# Side-chain swaps in a minibinder against a DUF177 domain-containing protein

The target was a DUF177 domain-containing protein from unclassified Candidatus Omnitrophota.

Target sequence: MKIYVDKIPEGGLELSEKIQPEAFLINMEGISFIKPINVKADVSKIGAEIFVDVVLETHVEYTCGRCLSKFEDIFRKKFNMAQEVRPAEVVELDDEIRQEIILDCPVKIICKAECKGLCPNCGQNLNTGECGCEHNGPIENRPLH

Starting minibinder: SDRENREALEAFERLHQELLAAIAAGESRTELFLMFIEFNKPFRKVEKDSRYFPAAQARSRELSRLLQ

The two are predicted to dock like this:
Amino acid sequence: MKIYVDKIPEGGLELSEKIQPEAFLINMEGISFIKPINVKADVSKIGAEIFVDVVLETHVEYTCGRCLSKFEDIFRKKFNMAQEVRPAEVVELDDEIRQEIILDCPVKIICKAECKGLCPNCGQNLNTGECGCEHNGPIENRPLH
Amino acid sequence: SDRENREALEAFERLHQELLAAIAAGESRTELFLMFIEFNKPFRKVEKDSRYFPAAQARSRELSRLLQ
């Protein structure tokens, strides 16, 4: 999304764009963007400075780090930025948007707090079934507090 | 419509007073600019040939000067 500084009117500018996730070059394990990213930006210019208020919204498919099941959620993020600008400058928001998406992505992806994970021997999803294997311990030890 | 211009004027006046109060209270620059973005929304709804436009424009320019 581009902001043309010489086109910002008195009273500000509203921009709206649907951007394909591939344009942001995001490659994060367990996270798949399944719809275009809706970007809305409200821009104001005061003196030689612009202020931008951004709203991002899309749908994401997550893969659970314990049981590998897939689940969907709505990704919604608001952020703002300020930048000094030259009169005819073109400000590109893509890098800032990419950084904000990465910062908000969960470090650990779990489908539910009580997720049982996979059997360490056979890979059975223990949330949906049983196995006859002896358990030497869960594949994931984190919830053993 | 006259109702739409009246509603825009009411929102514009409220946000203008809130922003002036926030400037006087020493709110952060980020907060003041977010409020200015919200002020601009009803400002953009005021028609340029409306009798309200000169007052709206004067207040927008006042706020811009104070925020520089």

All structures and binding changes described here were computed predictions, not laboratory measurements.

## The target's E10 loop and neighbouring strands

Step 1 made the swap Q57Y in the starting binder and was predicted to destabilize the complex severely. Q57, on helix 3, had rested against the target's loop residue E10 and formed a hydrogen bond with it. With tyrosine there, the binder could not be placed reliably on the target. Tyrosine can also donate a hydrogen bond, but its rigid ring may have been too bulky to reproduce the geometry of glutamine. The starting design remained the running best.

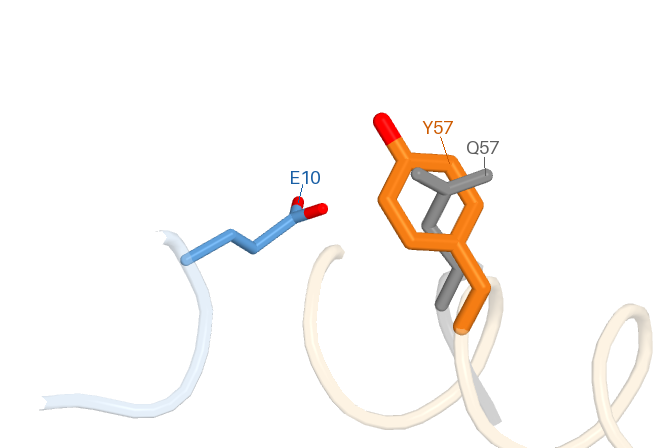
Q57Y near target E10, overlaid on the earlier design's pose, with the old side chain gray, the new one orange and target residues blue. Dashes in these pictures mark polar contacts in a single prediction; the text goes by what most predictions agree on, which may be fewer bonds.

Step 2, R61E on helix 3, was predicted to be neutral and was not kept. The arginine had lain against target E10 in a salt bridge, whereas the glutamate put a negative charge beside that acidic residue. Elsewhere, a close approach of like charges between binder E38 and target D53 disappeared. That relief may have offset the loss, or the salt bridge may have been worth little, as is common for charge pairs exposed to water.

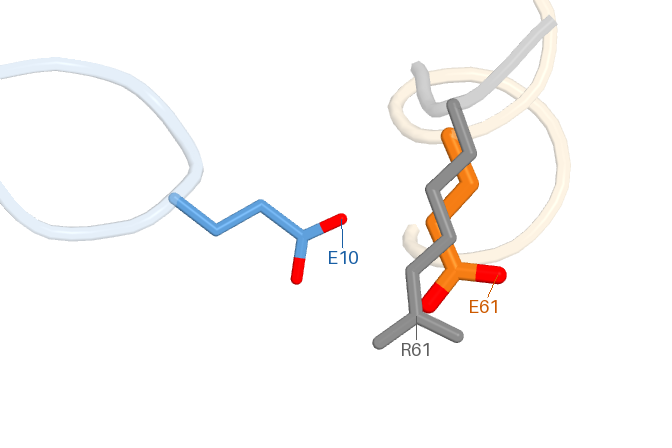
R61E beside target E10.

In step 3, R29Y/R44L/L67F made predicted binding much weaker, and the swaps were discarded. On helix 2, R29 had formed a salt bridge with target E49, while R44 had paired with target D42 and both touched target G11 and hydrogen-bonded to its backbone. L67, on helix 3, had leaned on target I46. The variant had no dependable bound structure. Leucine could supply neither polar interaction of R44, a plausible cause, although the effects of the three swaps could not be separated.

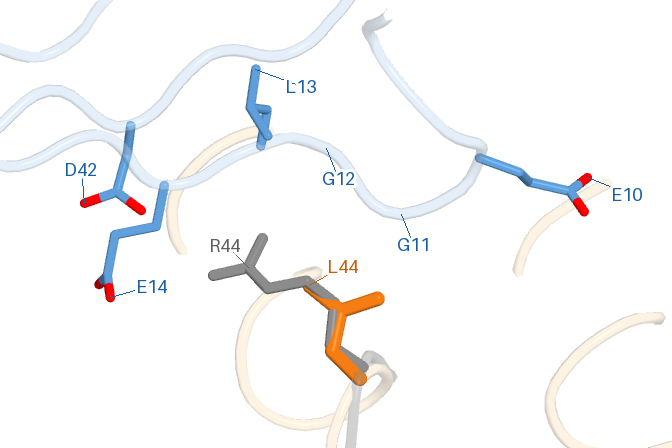
R44L overlaid on the earlier design's pose, with target residues E10 to E14 and D42.

## The strand surface around target F51 and I46

Step 4 combined F33L/E38D/S64K and was expected to enhance affinity. On helix 2, F33 had contacted target I46 and F51, and the smaller leucine kept only F51. Shortening E38 to aspartate withdrew its negative charge from the neighbourhood of target D53. On helix 3, S64 had merely grazed target I46, whereas lysine reached the backbone of target E10 and made a hydrogen bond. An easier hydrophobic fit, less repulsion and the new bond were all possible explanations at this stage. The three swaps were carried forward in the new running best.

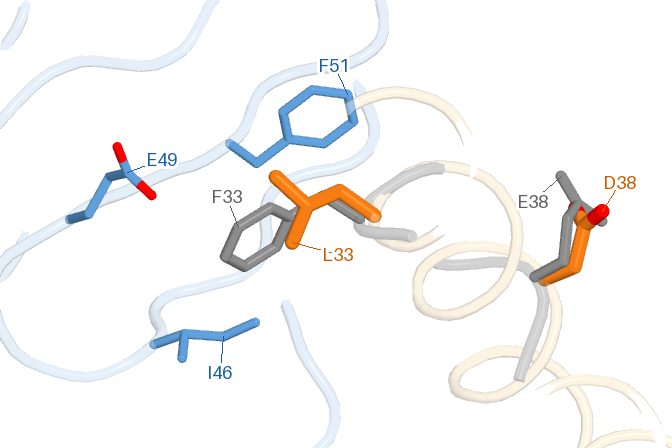
F33L and E38D with target I46, E49 and F51.

With I37F in step 5, predicted affinity fell sharply. I37, on helix 2, had nestled against target D42, V43 and F51, spanning two strands, and the variant yielded no trustworthy binding arrangement. Both side chains are hydrophobic, so size and shape were the likely problem: an aromatic ring may have held the helix away from a surface that suited compact isoleucine. I37 stayed.

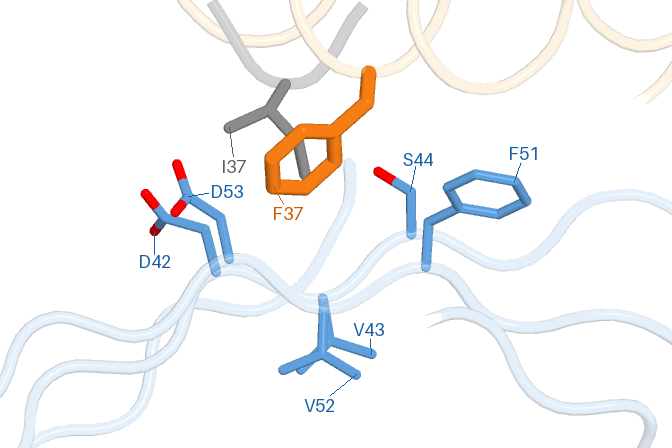
I37F among target D42, V43, S44, F51, V52 and D53.

Step 6, K64Y, was predicted to be strongly deleterious and was rejected. The binder's lysine had hydrogen-bonded to the backbone of target E10, but with tyrosine the position of the whole binder became uncertain. Either that bond mattered or the rigid ring fitted poorly where a flexible chain had been. This step alone could not distinguish the two.

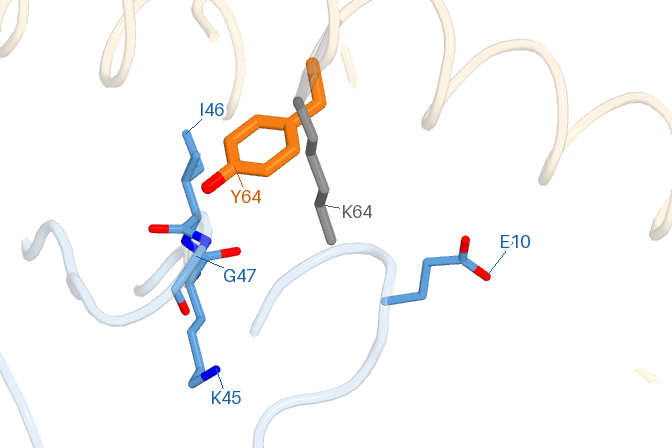
K64Y overlaid on the earlier design's pose, near target E10, K45, I46 and G47.

Step 7 introduced L33Y/F36D/S60N and was expected to reduce affinity greatly. On helix 2, L33 had contacted target F51, and F36 had covered target S44 and I46. S60, on helix 3, had only brushed target E10. No reliable complex emerged. Aspartate at position 36 would have exchanged a broad nonpolar face for a charge beside an isoleucine, making it a reasonable suspect, but the other swaps may have shared the cost. None was retained.

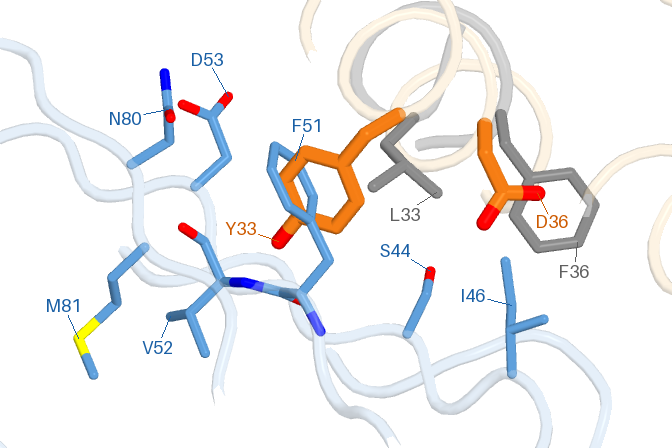
L33Y and F36D overlaid on the earlier design's pose, with target residues including S44, I46, F51 and D53.

Step 8 restored the original serine with K64S, and predicted binding was essentially unchanged. The hydrogen bond to the target's E10 backbone gave way to a faint contact with target I46, and binder Q68 settled against target G47. The lysine's bond therefore appeared dispensable, which pointed to the bulk of tyrosine as the trouble in step 6. It also suggested that S64K had contributed little in step 4. The running best kept K64.

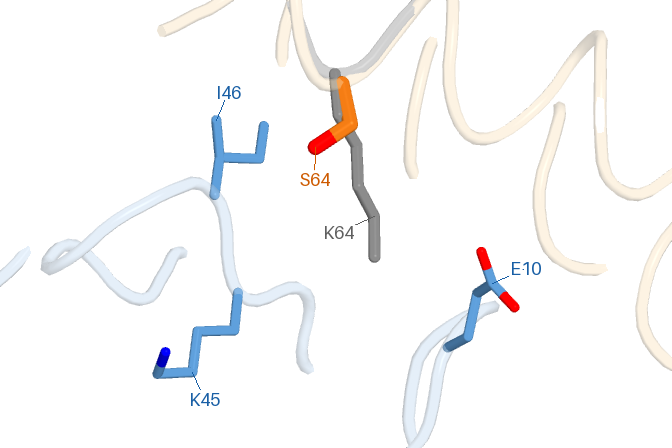
K64S near target E10, K45 and I46.

## Helix 2 and the target's acidic residues

In step 9, L34R/R44Q/L67I was predicted to destabilize the complex greatly and was set aside. Binder L34 had lain against target F51 and D53, L67 against target I46, and R44 had linked target G11 and D42. The variant could not be positioned with any certainty, so there was no evidence that the new arginine paired with target D53. Glutamine at position 44 lacked the charge and reach of arginine, but altered packing at either leucine could also have been responsible.

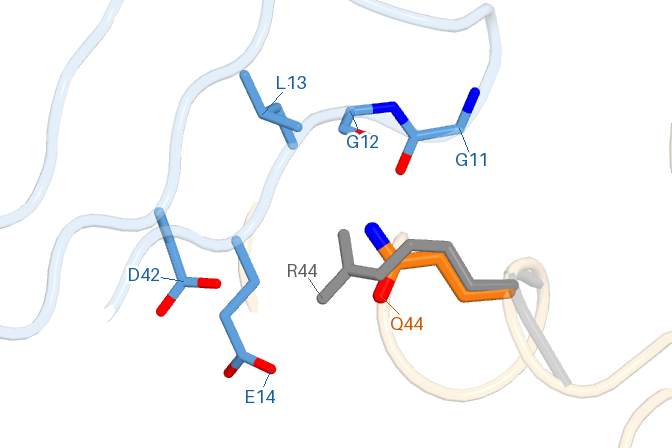
R44Q overlaid on the earlier design's pose, with target residues G11 to E14 and D42.

Step 10 returned a helix 2 position to its starting residue with D38E, and predicted affinity rose. Neither aspartate nor glutamate held a persistent contact with the target in this comparison. Elsewhere, binder N40 lost its hydrogen bond to target S44, and binder R61 stopped packing against target E10 while keeping its salt bridge. These contacts did not explain the gain, though glutamate's greater preference for helices may have helped. The variant became the running best. Taken with step 8, this left F33L as the likeliest source of the improvement in step 4.

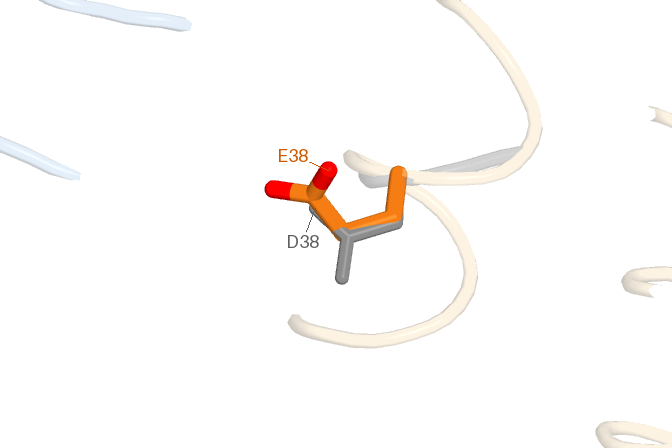
D38E on the binder, with no target residue close enough to be drawn.

Step 11, M35R, left predicted affinity about where it had been. Although position 35 lay on helix 2 between two interface residues, neither methionine nor arginine engaged the target consistently. Successive side chains in a helix point about 100 degrees apart, so the added positive charge probably faced away from the target's acidic groups. M35 was kept.

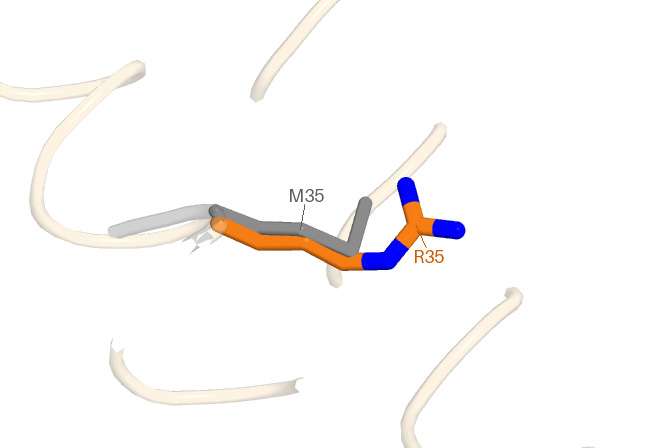
M35R on the binder, with no target residue within drawing range.

Predicted binding was far weaker after step 12, F36L/R44K/R61L, and the running best stood. The swaps replaced the binder's ring over target S44 and I46, its arginine between target G11 and D42, and its arginine paired with target E10. No convincing bound arrangement remained. Lysine preserves charge but lacks the branched guanidinium group that lets arginine bond to several partners at once. Every variant that replaced R44 had fared badly, but each carried two other swaps, and here the smaller side chain at position 36 was also a suspect.

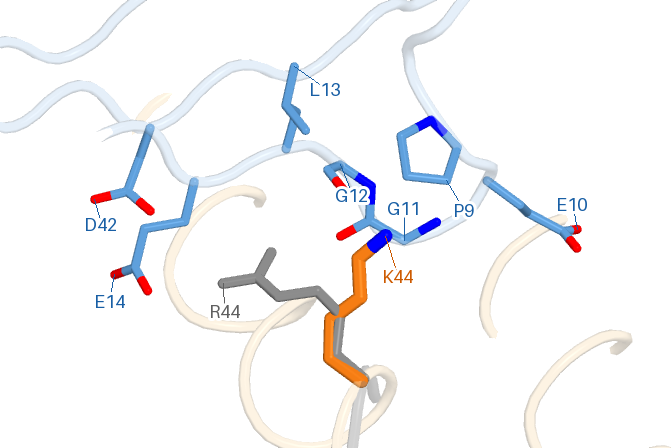
R44K overlaid on the earlier design's pose, with target residues P9 to E14 and D42.

Step 13, T30L/K41H/R61Y, was expected to reduce affinity sharply and was not adopted. On helix 2, leucine at position 30 contacted target F51 as threonine had, and histidine at position 41 traded a glancing contact with target D42 for one with target E14. Tyrosine at position 61 gave up the salt bridge to target E10 and found no lasting partner.

The effects spread along helix 2: N40 gained hydrogen bonds to target S44 and the G11 backbone, while L34 lost contact with target D53 and I37 with target V43. Because step 2 had removed the same salt bridge at no evident cost, a shift in helix packing or poor accommodation of a new side chain seemed a likelier cause. No single swap could be blamed.

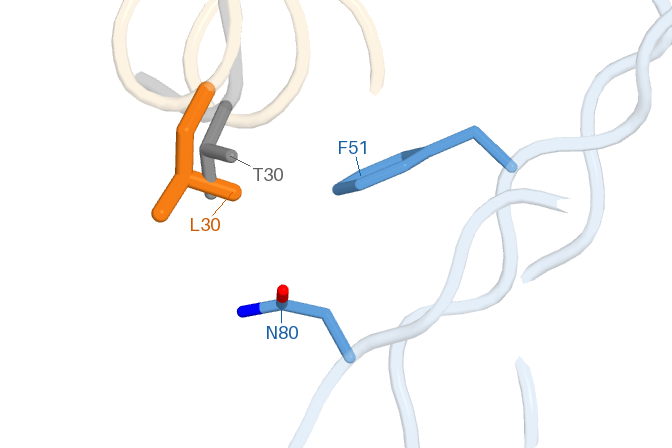
T30L beside target F51 and N80.

## Helix 1 and the rim of the interface

Step 14 made the swap F12V on helix 1 and was predicted to stabilize the complex. Neither the phenylalanine nor the valine made sustained contact with the target, so the interface contacts offered no explanation. The smaller side chain may have changed how the binder's helices settled against one another. V12 was carried forward in the running best.

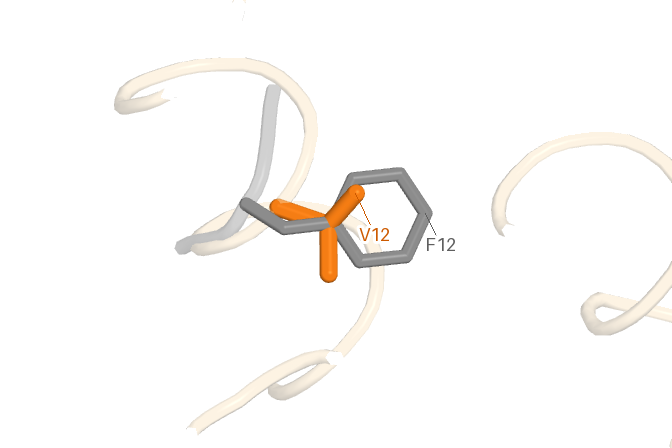
F12V on the binder, with no target residue near enough to be shown.

Step 15, F43Y on helix 2, was predicted to be neutral. Phenylalanine had rested on target E10 and G11. Tyrosine kept the G11 contact and hydrogen-bonded to E10, while binder Q57 ceased to pack against that glutamate. Glycine leaves its backbone exposed, and either flat ring apparently covered it adequately. The hydroxyl brought no net predicted benefit, so F43 stayed.

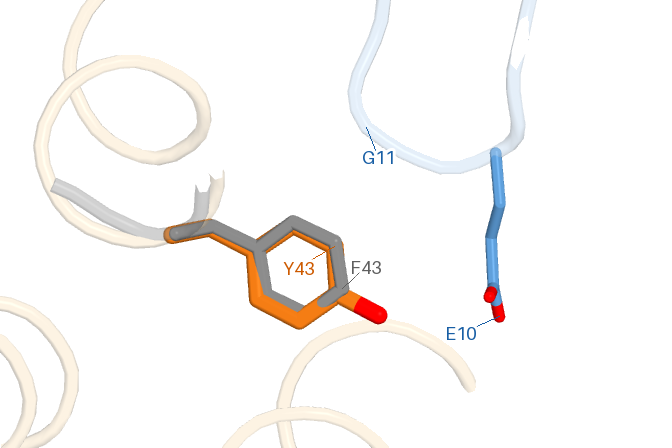
F43Y with target E10 and G11.

Step 16 tried F43V at the same position, and predicted binding was weaker. Valine no longer reached the target's loop. Binder Q57 also lost its hydrogen bond and packing with target E10, and binder R61 lost its salt bridge. New contacts, from binder I37 to target S44 and a salt bridge from binder K64 to target E10, evidently did not compensate. Together with step 15, this suggested that an aromatic ring here both covered the loop and helped to align neighbouring polar contacts. The swap was dropped.

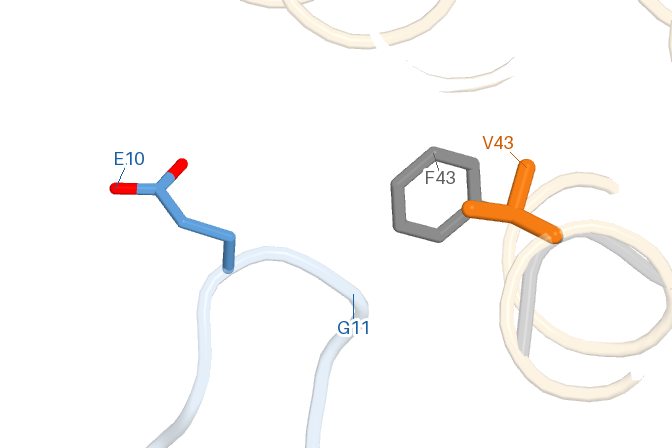
F43V with target E10 and G11.

In step 17, R29K had no appreciable effect on predicted affinity and was not carried forward. The binder's arginine had formed a salt bridge with target E49, whereas lysine made no regular contact. Meanwhile, binder K64 came to lie against target I46. The E49 pairing thus seemed to contribute little, unless the new packing masked its loss.

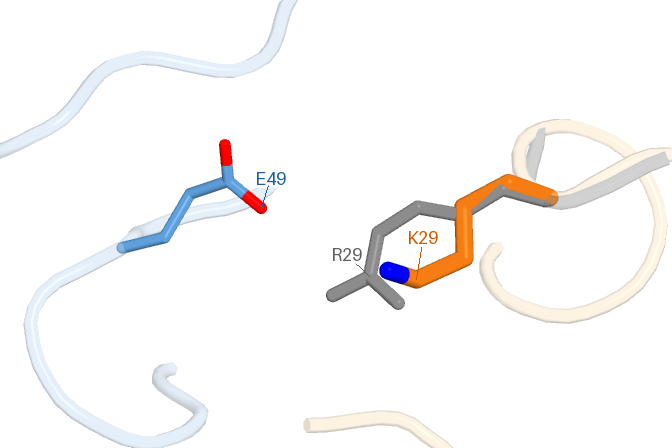
R29K near target E49.

Step 18 reversed a charge on helix 3 with K64E and was predicted to be neutral, leaving the running best unchanged. The hydrogen bond to the target's E10 backbone was lost, and the new carboxylate sat close to the negative charge of E10. Lysine, serine and glutamate had now all been tolerated at position 64, whereas tyrosine had not. The position appeared more sensitive to a bulky ring than to charge.

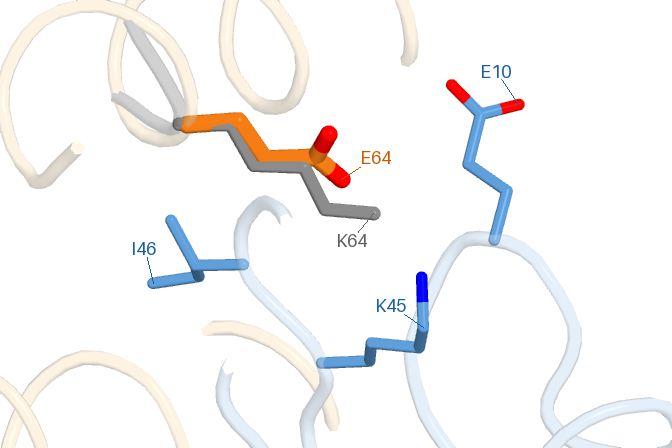
K64E near target E10, K45 and I46.

## The interface as a whole

The best design overall was the one from step 14, which differed from the start by F12V/F33L/S64K. Its predicted binding was much stronger than that of the starting design, and its interface was modelled with confidence.

Final minibinder: SDRENREALEAVERLHQELLAAIAAGESRTELLLMFIEFNKPFRKVEKDSRYFPAAQARSRELKRLLQ

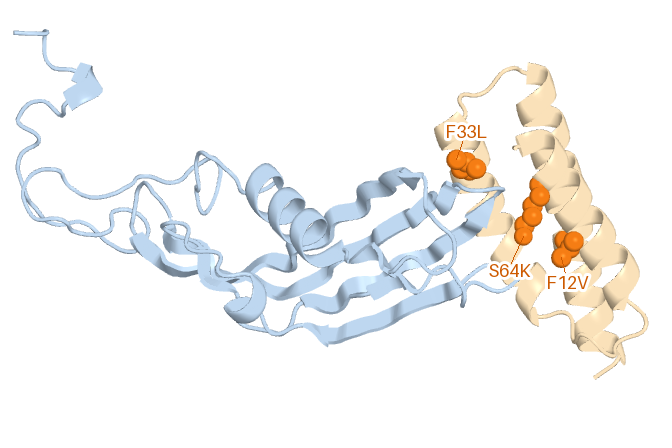
The whole final complex, with the target pale blue, the binder pale orange and the side chains that differ from the start as orange spheres.

The predictions favored a closely fitted hydrophobic face on helix 2 against the target's strands. Binder L33, L34 and I37 gathered around target F51, while F36, helped by L67 and Q68, covered target I46. Compact aliphatic side chains were preferred at position 37 and probably at 33. The case for keeping L34, F36 and L67 rested on their contacts and on combined swaps.

At the target's E10 and G11 loop, the predictions favored an aromatic ring at binder position 43, glutamine over tyrosine at 57 and, less certainly, arginine at 44 to join the loop backbone to target D42. Away from direct contact, they preferred valine to phenylalanine at binder position 12 and glutamate to aspartate at 38. The salt bridges of binder R29 and R61 and the hydrogen bond of K64 could each be given up with little predicted change. The swaps to avoid were those that put an aromatic ring at 37, 57 or 64, shrank the ring at 43 to a small side chain, or replaced several contacting residues at once, particularly in combinations involving F36 or R44.